We start with a 121-residue nanobody, modelled against a PqqD family protein from Thomasclavelia.

Here is the target: MKIKPGFIIRKLADNYVVVPVNNQNEFQGMIQLNQTGAFIWQQLEAGKNEDEILSLMLEKYEISLEKAKEDITLFIEKLRKDNLIDE

And here is the starting binder: QVQLVESGGGLVQAGGSLRLSCAASGFTISGYNMHWYRQAPGKEREWVAAINGIDGRTHYADSVKGRFTISRDNAKNTVYLQMNSLKPEDTAVYYCNVESGPPDSPSLAYWGQGTQVTVSA

A model of the two together, with the target as the first chain:
Amino acid sequence: MKIKPGFIIRKLADNYVVVPVNNQNEFQGMIQLNQTGAFIWQQLEAGKNEDEILSLMLEKYEISLEKAKEDITLFIEKLRKDNLIDE
Amino acid sequence: QVQLVESGGGLVQAGGSLRLSCAASGFTISGYNMHWYRQAPGKEREWVAAINGIDGRTHYADSVKGRFTISRDNAKNTVYLQMNSLKPEDTAVYYCNVESGPPDSPSLAYWGQGTQVTVSA
């Protein structure tokens, strides 16, 4: 699974902004992500699966296994519901 | 695709009224907290109003209490901001925003492109 094409992510201060490029996807407006949301987004752009993302999150953040699994699952499900994921 | 599109802005004299709309597509607004923000030239973005996605309770910045009313229409998937007794200091670009996720979890917010409100003295 992978983020749909047509987005650019940029860091802005302590947050990340995702904007559409060249009308490739008909999205208008912008997406704002916090640090952990952007981390997951960037791994999905790179084609990582959920288990790979989990391993990377546990290395990067001081977070329990249960919390990390739940966070990844819920965030990806939201992206899927909002039609931002290519399966 | 997820979109938020604001409309209803314009030029109005002080004391006048405008009704802003924020039409959502690609997701259902019921269950989400919806917000209006504004940004005047040279200033930081300022929160204006919120409507709770579950119980529909509304909240307002002190600067707009009694003058502005946030509401929603789930059937039209749209949030409104009724602005009465407008003042020149209300001049700004108004943005609607959908908020999801607690701050200690991965979170995502959607923002529209904004609609300009200009209040002349």

Every structure and every effect on binding that follows comes from computation, not from an experiment. Residues are numbered sequentially along each chain, not by an antibody scheme.

The binder holds on mainly through CDR3 and the framework just after it. Its Ser107, Ala109 and Trp111 pair backbone to backbone with the target's Asn34, Gln32 and Met30, running alongside a strand. The binder's Pro106 and Leu108 rest against a largely hydrophobic surface around target Phe75. On either side, binder Ser105 hydrogen-bonds to target Lys67 and Asp71, and binder Tyr110 to target Asp82.

Our first step makes two substitutions in the binder, M34S and S107R, and predicted binding is improved. Arg107 keeps the backbone hydrogen bonds to target Asn34 and trades serine's side-chain bond for packing against that residue. Binder position 34, in CDR1, has no steady contact before or after. We cannot divide the credit, and both substitutions enter the baseline, the best design so far, on which each new step is built.

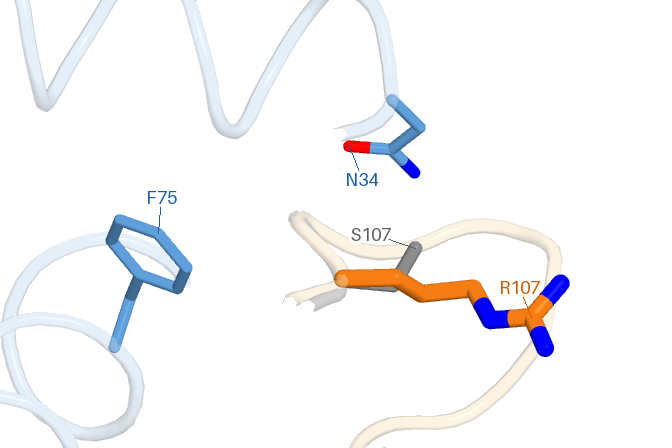
S107R is shown near target Asn34 and Phe75, with the old side chain gray, the new one orange and the target's residues blue. Here and below, any dashes link polar atoms that lie close in one sampled model; the text follows the consensus of the predictions, so the two can differ.

Next come Y32A and P106Q, which together rank far worse. In the baseline, CDR1's Tyr32 touches target Lys78 and Asp82, while Pro106 nestles against target Thr36, Ile40, Asp71 and Phe75. The variant has no reliable pose. Losing the aromatic ring or burying a polar amide could be responsible, and we keep neither.

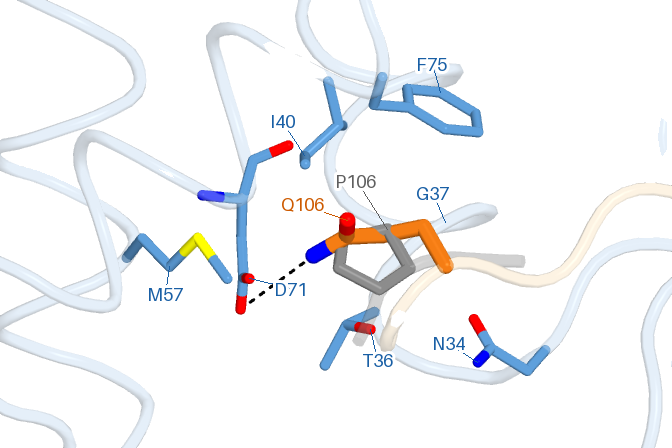
P106Q is shown among target residues including Thr36, Ile40, Asp71 and Phe75.

What about P106V alone? It is predicted to diminish binding sharply. Valine retains most of proline's neighbours but loses target Ile40, and binder Tyr32 leaves target Lys78. New backbone hydrogen bonds to target Lys78 and Asn34 suggest that the loop shifts without proline's ring. The baseline stays.

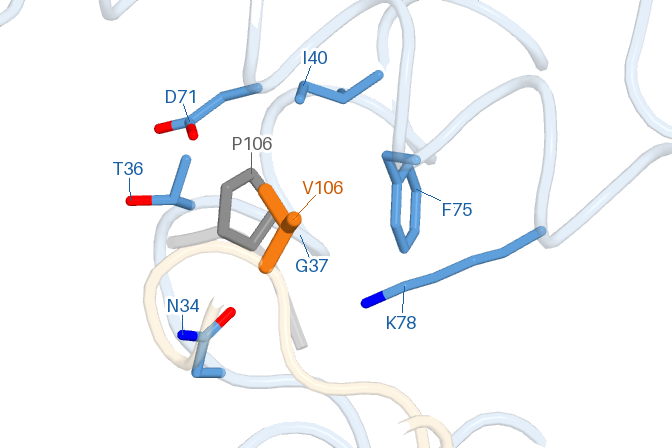
P106V is shown with target Thr36, Ile40, Asp71, Phe75 and Lys78.

Over in CDR1, we try F27Q, and it ranks better. The binder's glutamine lies against target Asp82, just as its phenylalanine did. A polar amide may be a more comfortable neighbour for that acid, although the contacts show no new bond to explain the gain. Gln27 joins the baseline.

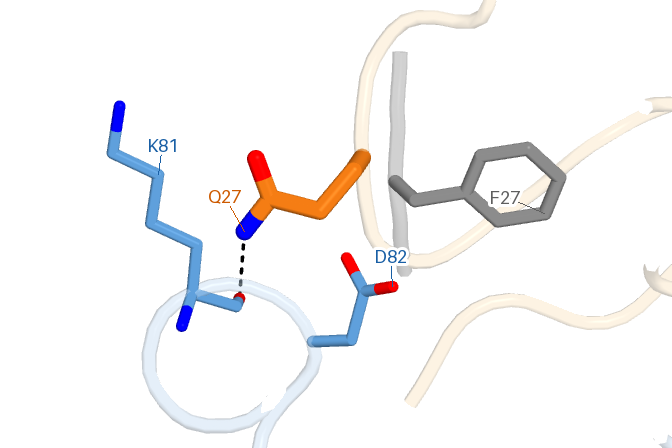
F27Q is shown near target Lys81 and Asp82, with the old binder laid onto the new pose.

Back in CDR3, D104Y is expected to hurt a great deal. Asp104 forms a salt bridge with Lys67 on a target helix, whereas tyrosine finds no steady partner. Exchanging a charge pair for an unused ring plausibly costs something in this loop, so aspartate stays.

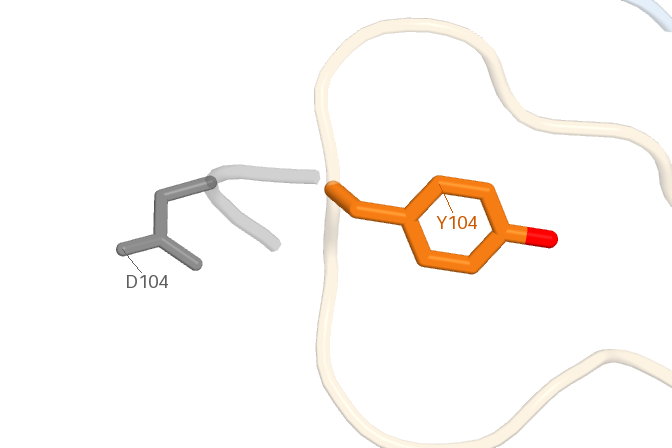
D104Y is shown with the old binder laid onto the new pose and no target residue close enough to draw.

The next step combines Y32H with Y110L, and predicted binding is greatly reduced. Tyr32 had been leaning on target Lys78. Tyr110 had two jobs, packing against target Phe27, Ile31 and Asp82, and hydrogen-bonding to that aspartate. Leucine has no hydroxyl for such a bond, but the variant cannot be placed with confidence and either change could matter. Both are dropped.

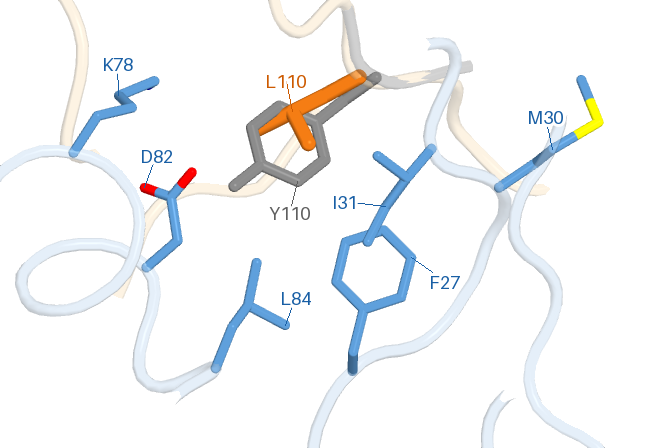
Y110L is shown among target residues including Phe27, Ile31 and Asp82.

With R107S and A109S, the design ranks worse. The backbone bonds to target Asn34 and Gln32 survive, but arginine's packing on Asn34 goes, as does the salt bridge from binder Asp104 to target Lys67. Side chains along this stretch appear to matter even when the backbone pairing holds. We return to the baseline.

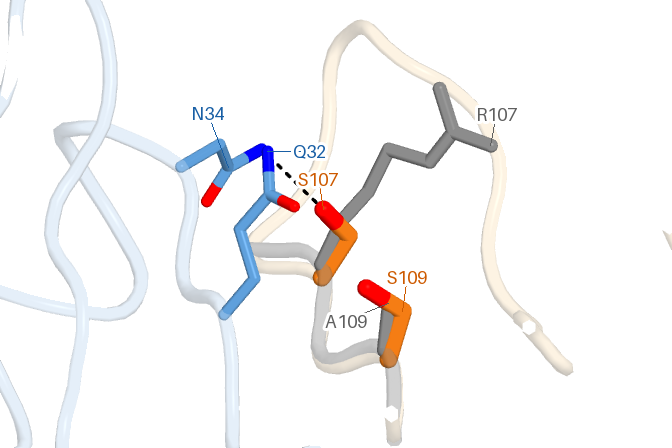
R107S and A109S are shown beside target Gln32 and Asn34.

Now take S100G with Y110S, a pair predicted to impair binding severely. Ser100 only grazes target Lys78, while Tyr110 covers target Phe27 and Ile31 and bonds to Asp82. No dependable pose emerges. Serine is probably too small to replace the ring, and glycine may also loosen the loop. Neither is carried forward.

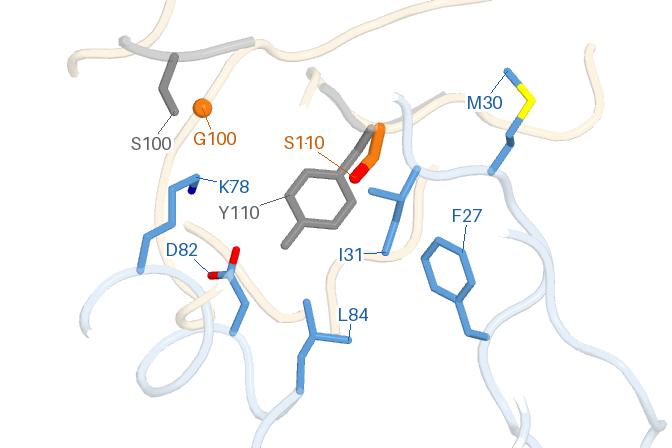
Y110S and S100G are shown near target Phe27, Ile31, Lys78 and Asp82, with the variant laid onto the earlier design's pose.

D104P together with R107K ranks far worse. Proline cannot make aspartate's salt bridge to target Lys67, and it restricts the backbone. Lysine keeps the positive charge but lacks arginine's flat tip, which may help it lie against target Asn34. Without a trustworthy pose these remain inferences, and we set the pair aside.

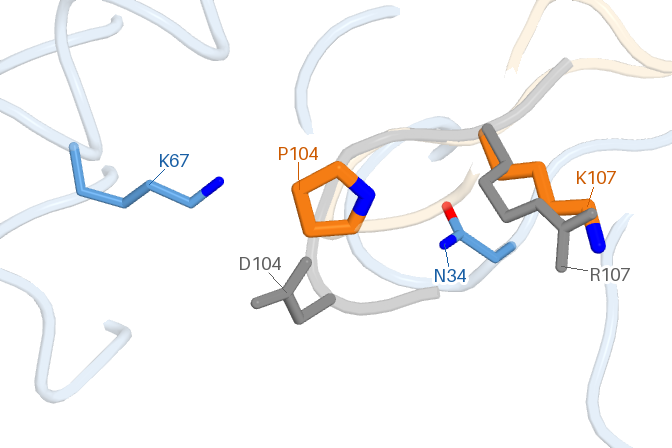
R107K and D104P are shown with target Asn34 and Lys67.

Then we introduce two asparagines, S100N and L108N, and predicted binding falls steeply. Ser100 has little hold on target Lys78, but Leu108 sits against Ile31 and Leu33 of the target's strand. An amide would be poorly satisfied among those hydrocarbons. That is a likely cause, though the changes come together and the pose is uncertain. The baseline stands.

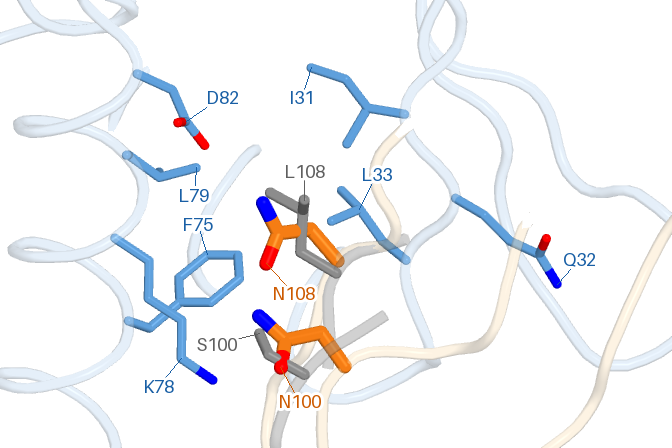
L108N and S100N are shown among target residues including Ile31, Leu33, Phe75 and Lys78.

The combination of Y32P and D104E is expected to hurt. Proline gives up the tyrosine's contact with target Lys78. Glutamate keeps the negative charge, yet it merely brushes target Lys67 and Asp71, and the salt bridge is gone. Keeping a charge does not guarantee keeping its geometry, and we discard this pair.

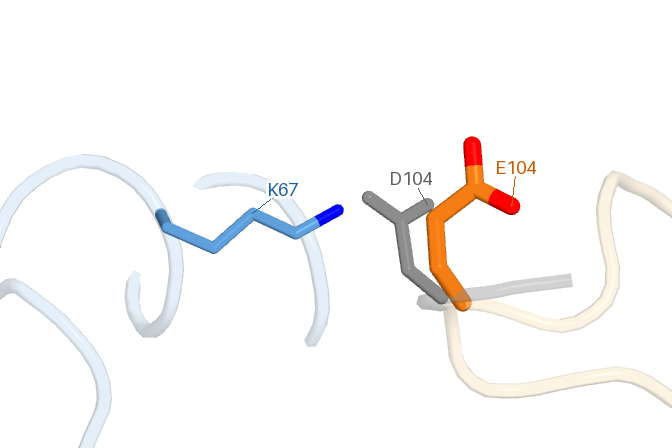
D104E is shown beside target Lys67.

When we make S105R and L108I, predicted binding is reduced. Arg105 gains salt bridges to target Glu70 and Asp71, but replaces serine's side-chain hydrogen bonds and puts a positive charge beside target Lys67, which loses its bridge to binder Asp104. Ile108 keeps target Ile31 and Leu33 and adds Phe75 and Lys78. Repulsion or the altered branching may outweigh the added contacts. Neither substitution stays.

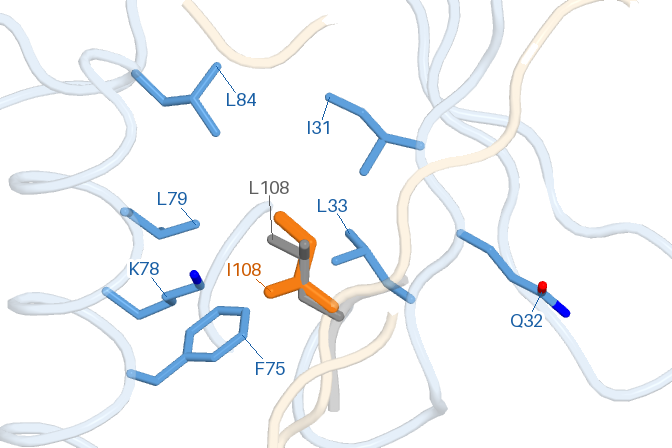
L108I is shown among target residues including Ile31, Leu33, Phe75 and Lys78.

L108T, on its own, is predicted to diminish binding greatly. Where leucine lay against target Ile31 and Leu33, the smaller, more polar threonine leaves the binder without a convincing pose. This step isolates the position and suggests that it needs a sizeable hydrophobic side chain. We keep leucine.

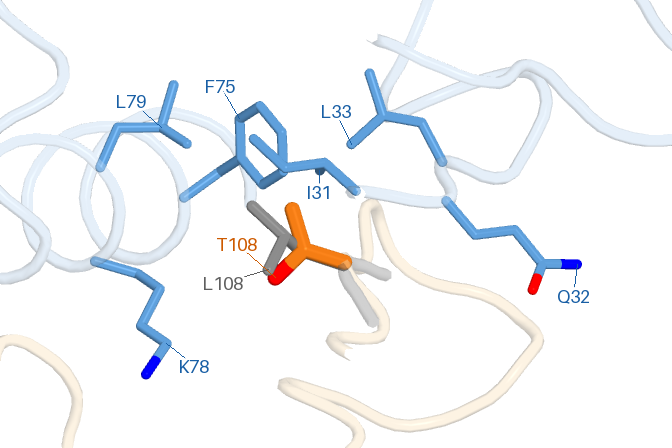
L108T is shown with target Ile31, Leu33, Phe75 and their neighbours.

We revisit P106V, now with Gln27 in the binder, and it ranks far worse. Valine again touches target Thr36, Asp71 and Phe75 but misses Ile40. Binder Tyr32 and Asp104 also lose their partners, target Lys78 and Lys67, with nothing gained in return. The baseline is unchanged.

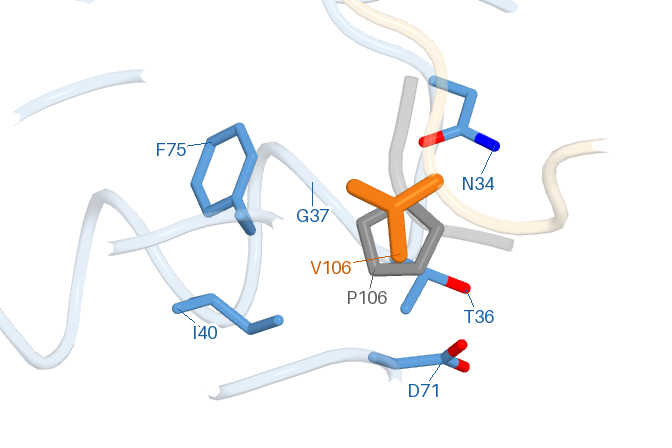
P106V is shown with target Thr36, Ile40, Asp71 and Phe75.

Pairing S100V with R107S is predicted to impair binding. Valine makes fuller contact with target Lys78, while Ser107 exchanges packing on target Asn34 for a hydrogen bond. Both steps that restore this serine rank worse, which points toward arginine, though neither tests it alone. We leave the pair behind.

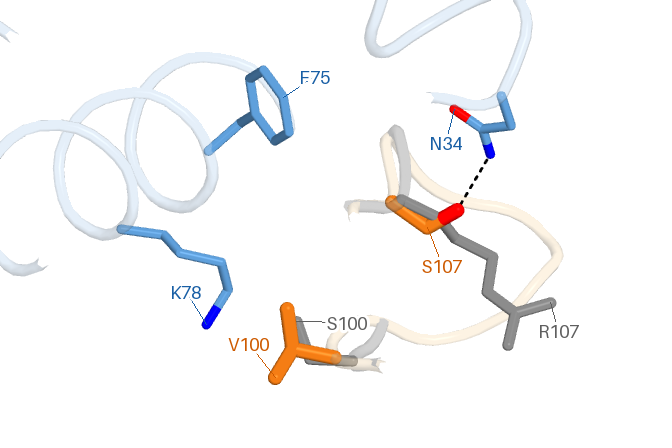
R107S and S100V are shown with target Asn34, Phe75 and Lys78.

With the single substitution P103N, predicted binding is reduced. Proline and asparagine both just skim target Asn34, and binder Gln27 gains a hydrogen bond to target Lys78. These contacts do not explain the decline, and the baseline holds.

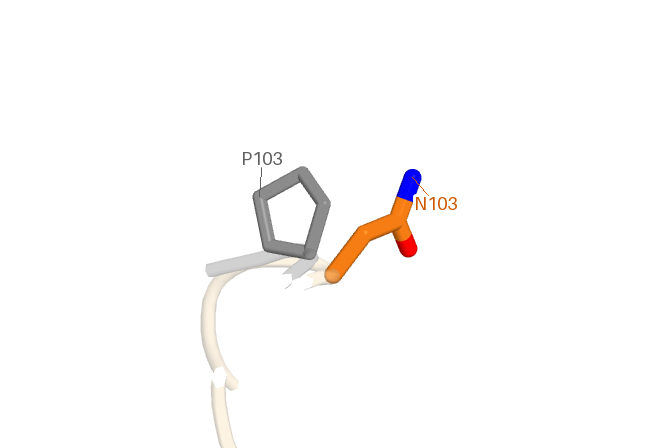
P103N is shown with no target residue near enough to draw.

Now we put P103N and P106V together, and they are predicted to boost binding greatly. Position 103, previously at the fringe near target Asn34, now hydrogen-bonds to target Asp71 and rests on Leu74. Its neighbour, binder Pro102, settles against target Leu74 and Phe75, and Val106 keeps target Thr36, Asp71 and Phe75. Binder Gln27 bonds to target Lys78 as Tyr32 lets go of it.

The contact with target Ile40 and the salt bridge to target Lys67 both disappear, so neither is indispensable. Each substitution ranks worse alone, and removing both prolines may let the loop lie along the target's helix in a way that removing one does not. The pair enters the baseline.

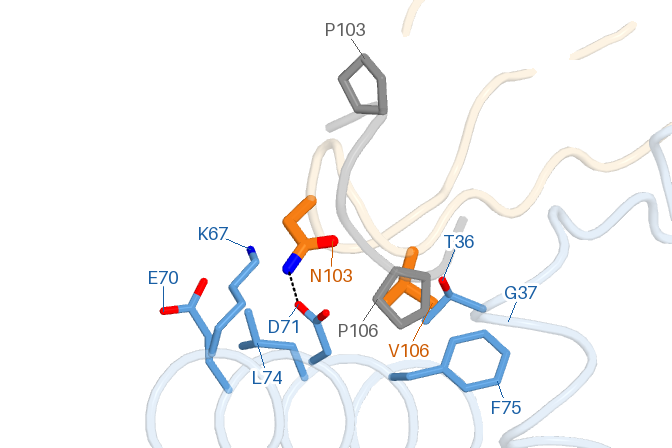
P106V and P103N are shown among target residues including Thr36, Asp71, Leu74 and Phe75.

From there, A109S ranks far worse. Alanine's backbone pairs with target Gln32, whereas serine's pairs with target Met30, and the binder takes a different pose. Even an added hydroxyl seems able to upset the alignment along this strand, so alanine stays.

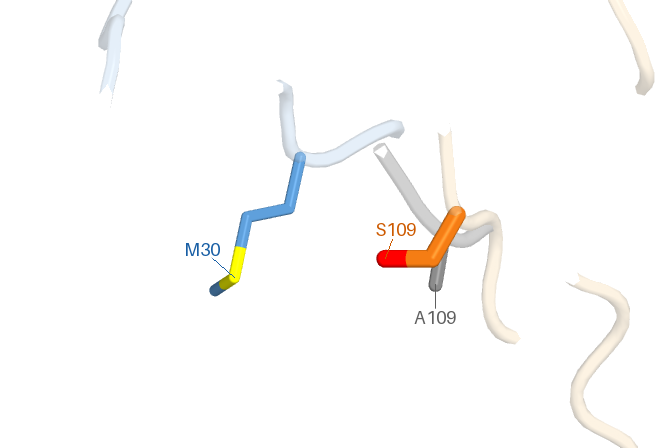
A109S is shown near target Met30, with the old binder laid onto the new pose.

The best design overall therefore carries F27Q, M34S, P103N, P106V and S107R. It ranks far better than the start, and its interface is predicted with confidence.

Here is its sequence: QVQLVESGGGLVQAGGSLRLSCAASGQTISGYNSHWYRQAPGKEREWVAAINGIDGRTHYADSVKGRFTISRDNAKNTVYLQMNSLKPEDTAVYYCNVESGPNDSVRLAYWGQGTQVTVSA

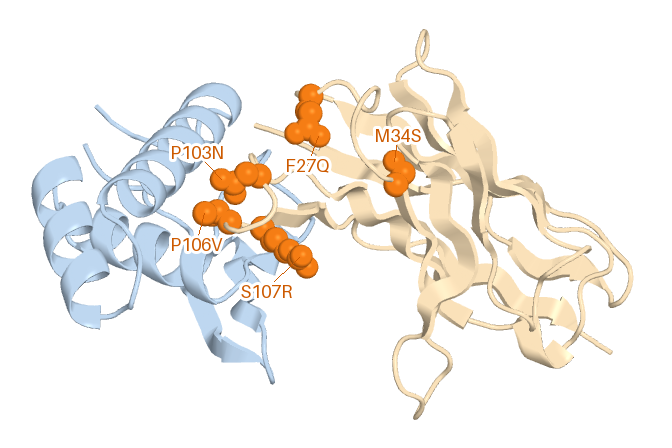
The whole final complex is shown with the target pale blue, the binder pale orange and the side chains that differ from the start as orange spheres.

So what does this target want from a binder? The predictions favor a backbone that pairs with target Asn34, Gln32 and Met30 through binder positions 107, 109 and 111, with alanine at 109 and, less certainly, arginine at 107. They favor hydrophobic bulk beside that pairing, with Leu108 against target Ile31, Leu33 and Phe75. Tyr110 supplies both a ring for packing and a hydroxyl for target Asp82, although it is only ever changed alongside another residue.

Along the target's helix, the predictions prefer neutral polar side chains: binder Ser105 by target Lys67 and Asp71, and binder Gln27 by target Lys78. They favor Asn103 and Val106 strictly as a pair, with the amide bonded to target Asp71 and binder Pro102 brought against target Leu74 and Phe75.

They argue against small or polar residues at 108, serine at 109 and tyrosine in place of Asp104. More tentatively, they also argue against losing the ring at 110 or setting a positive charge beside target Lys67.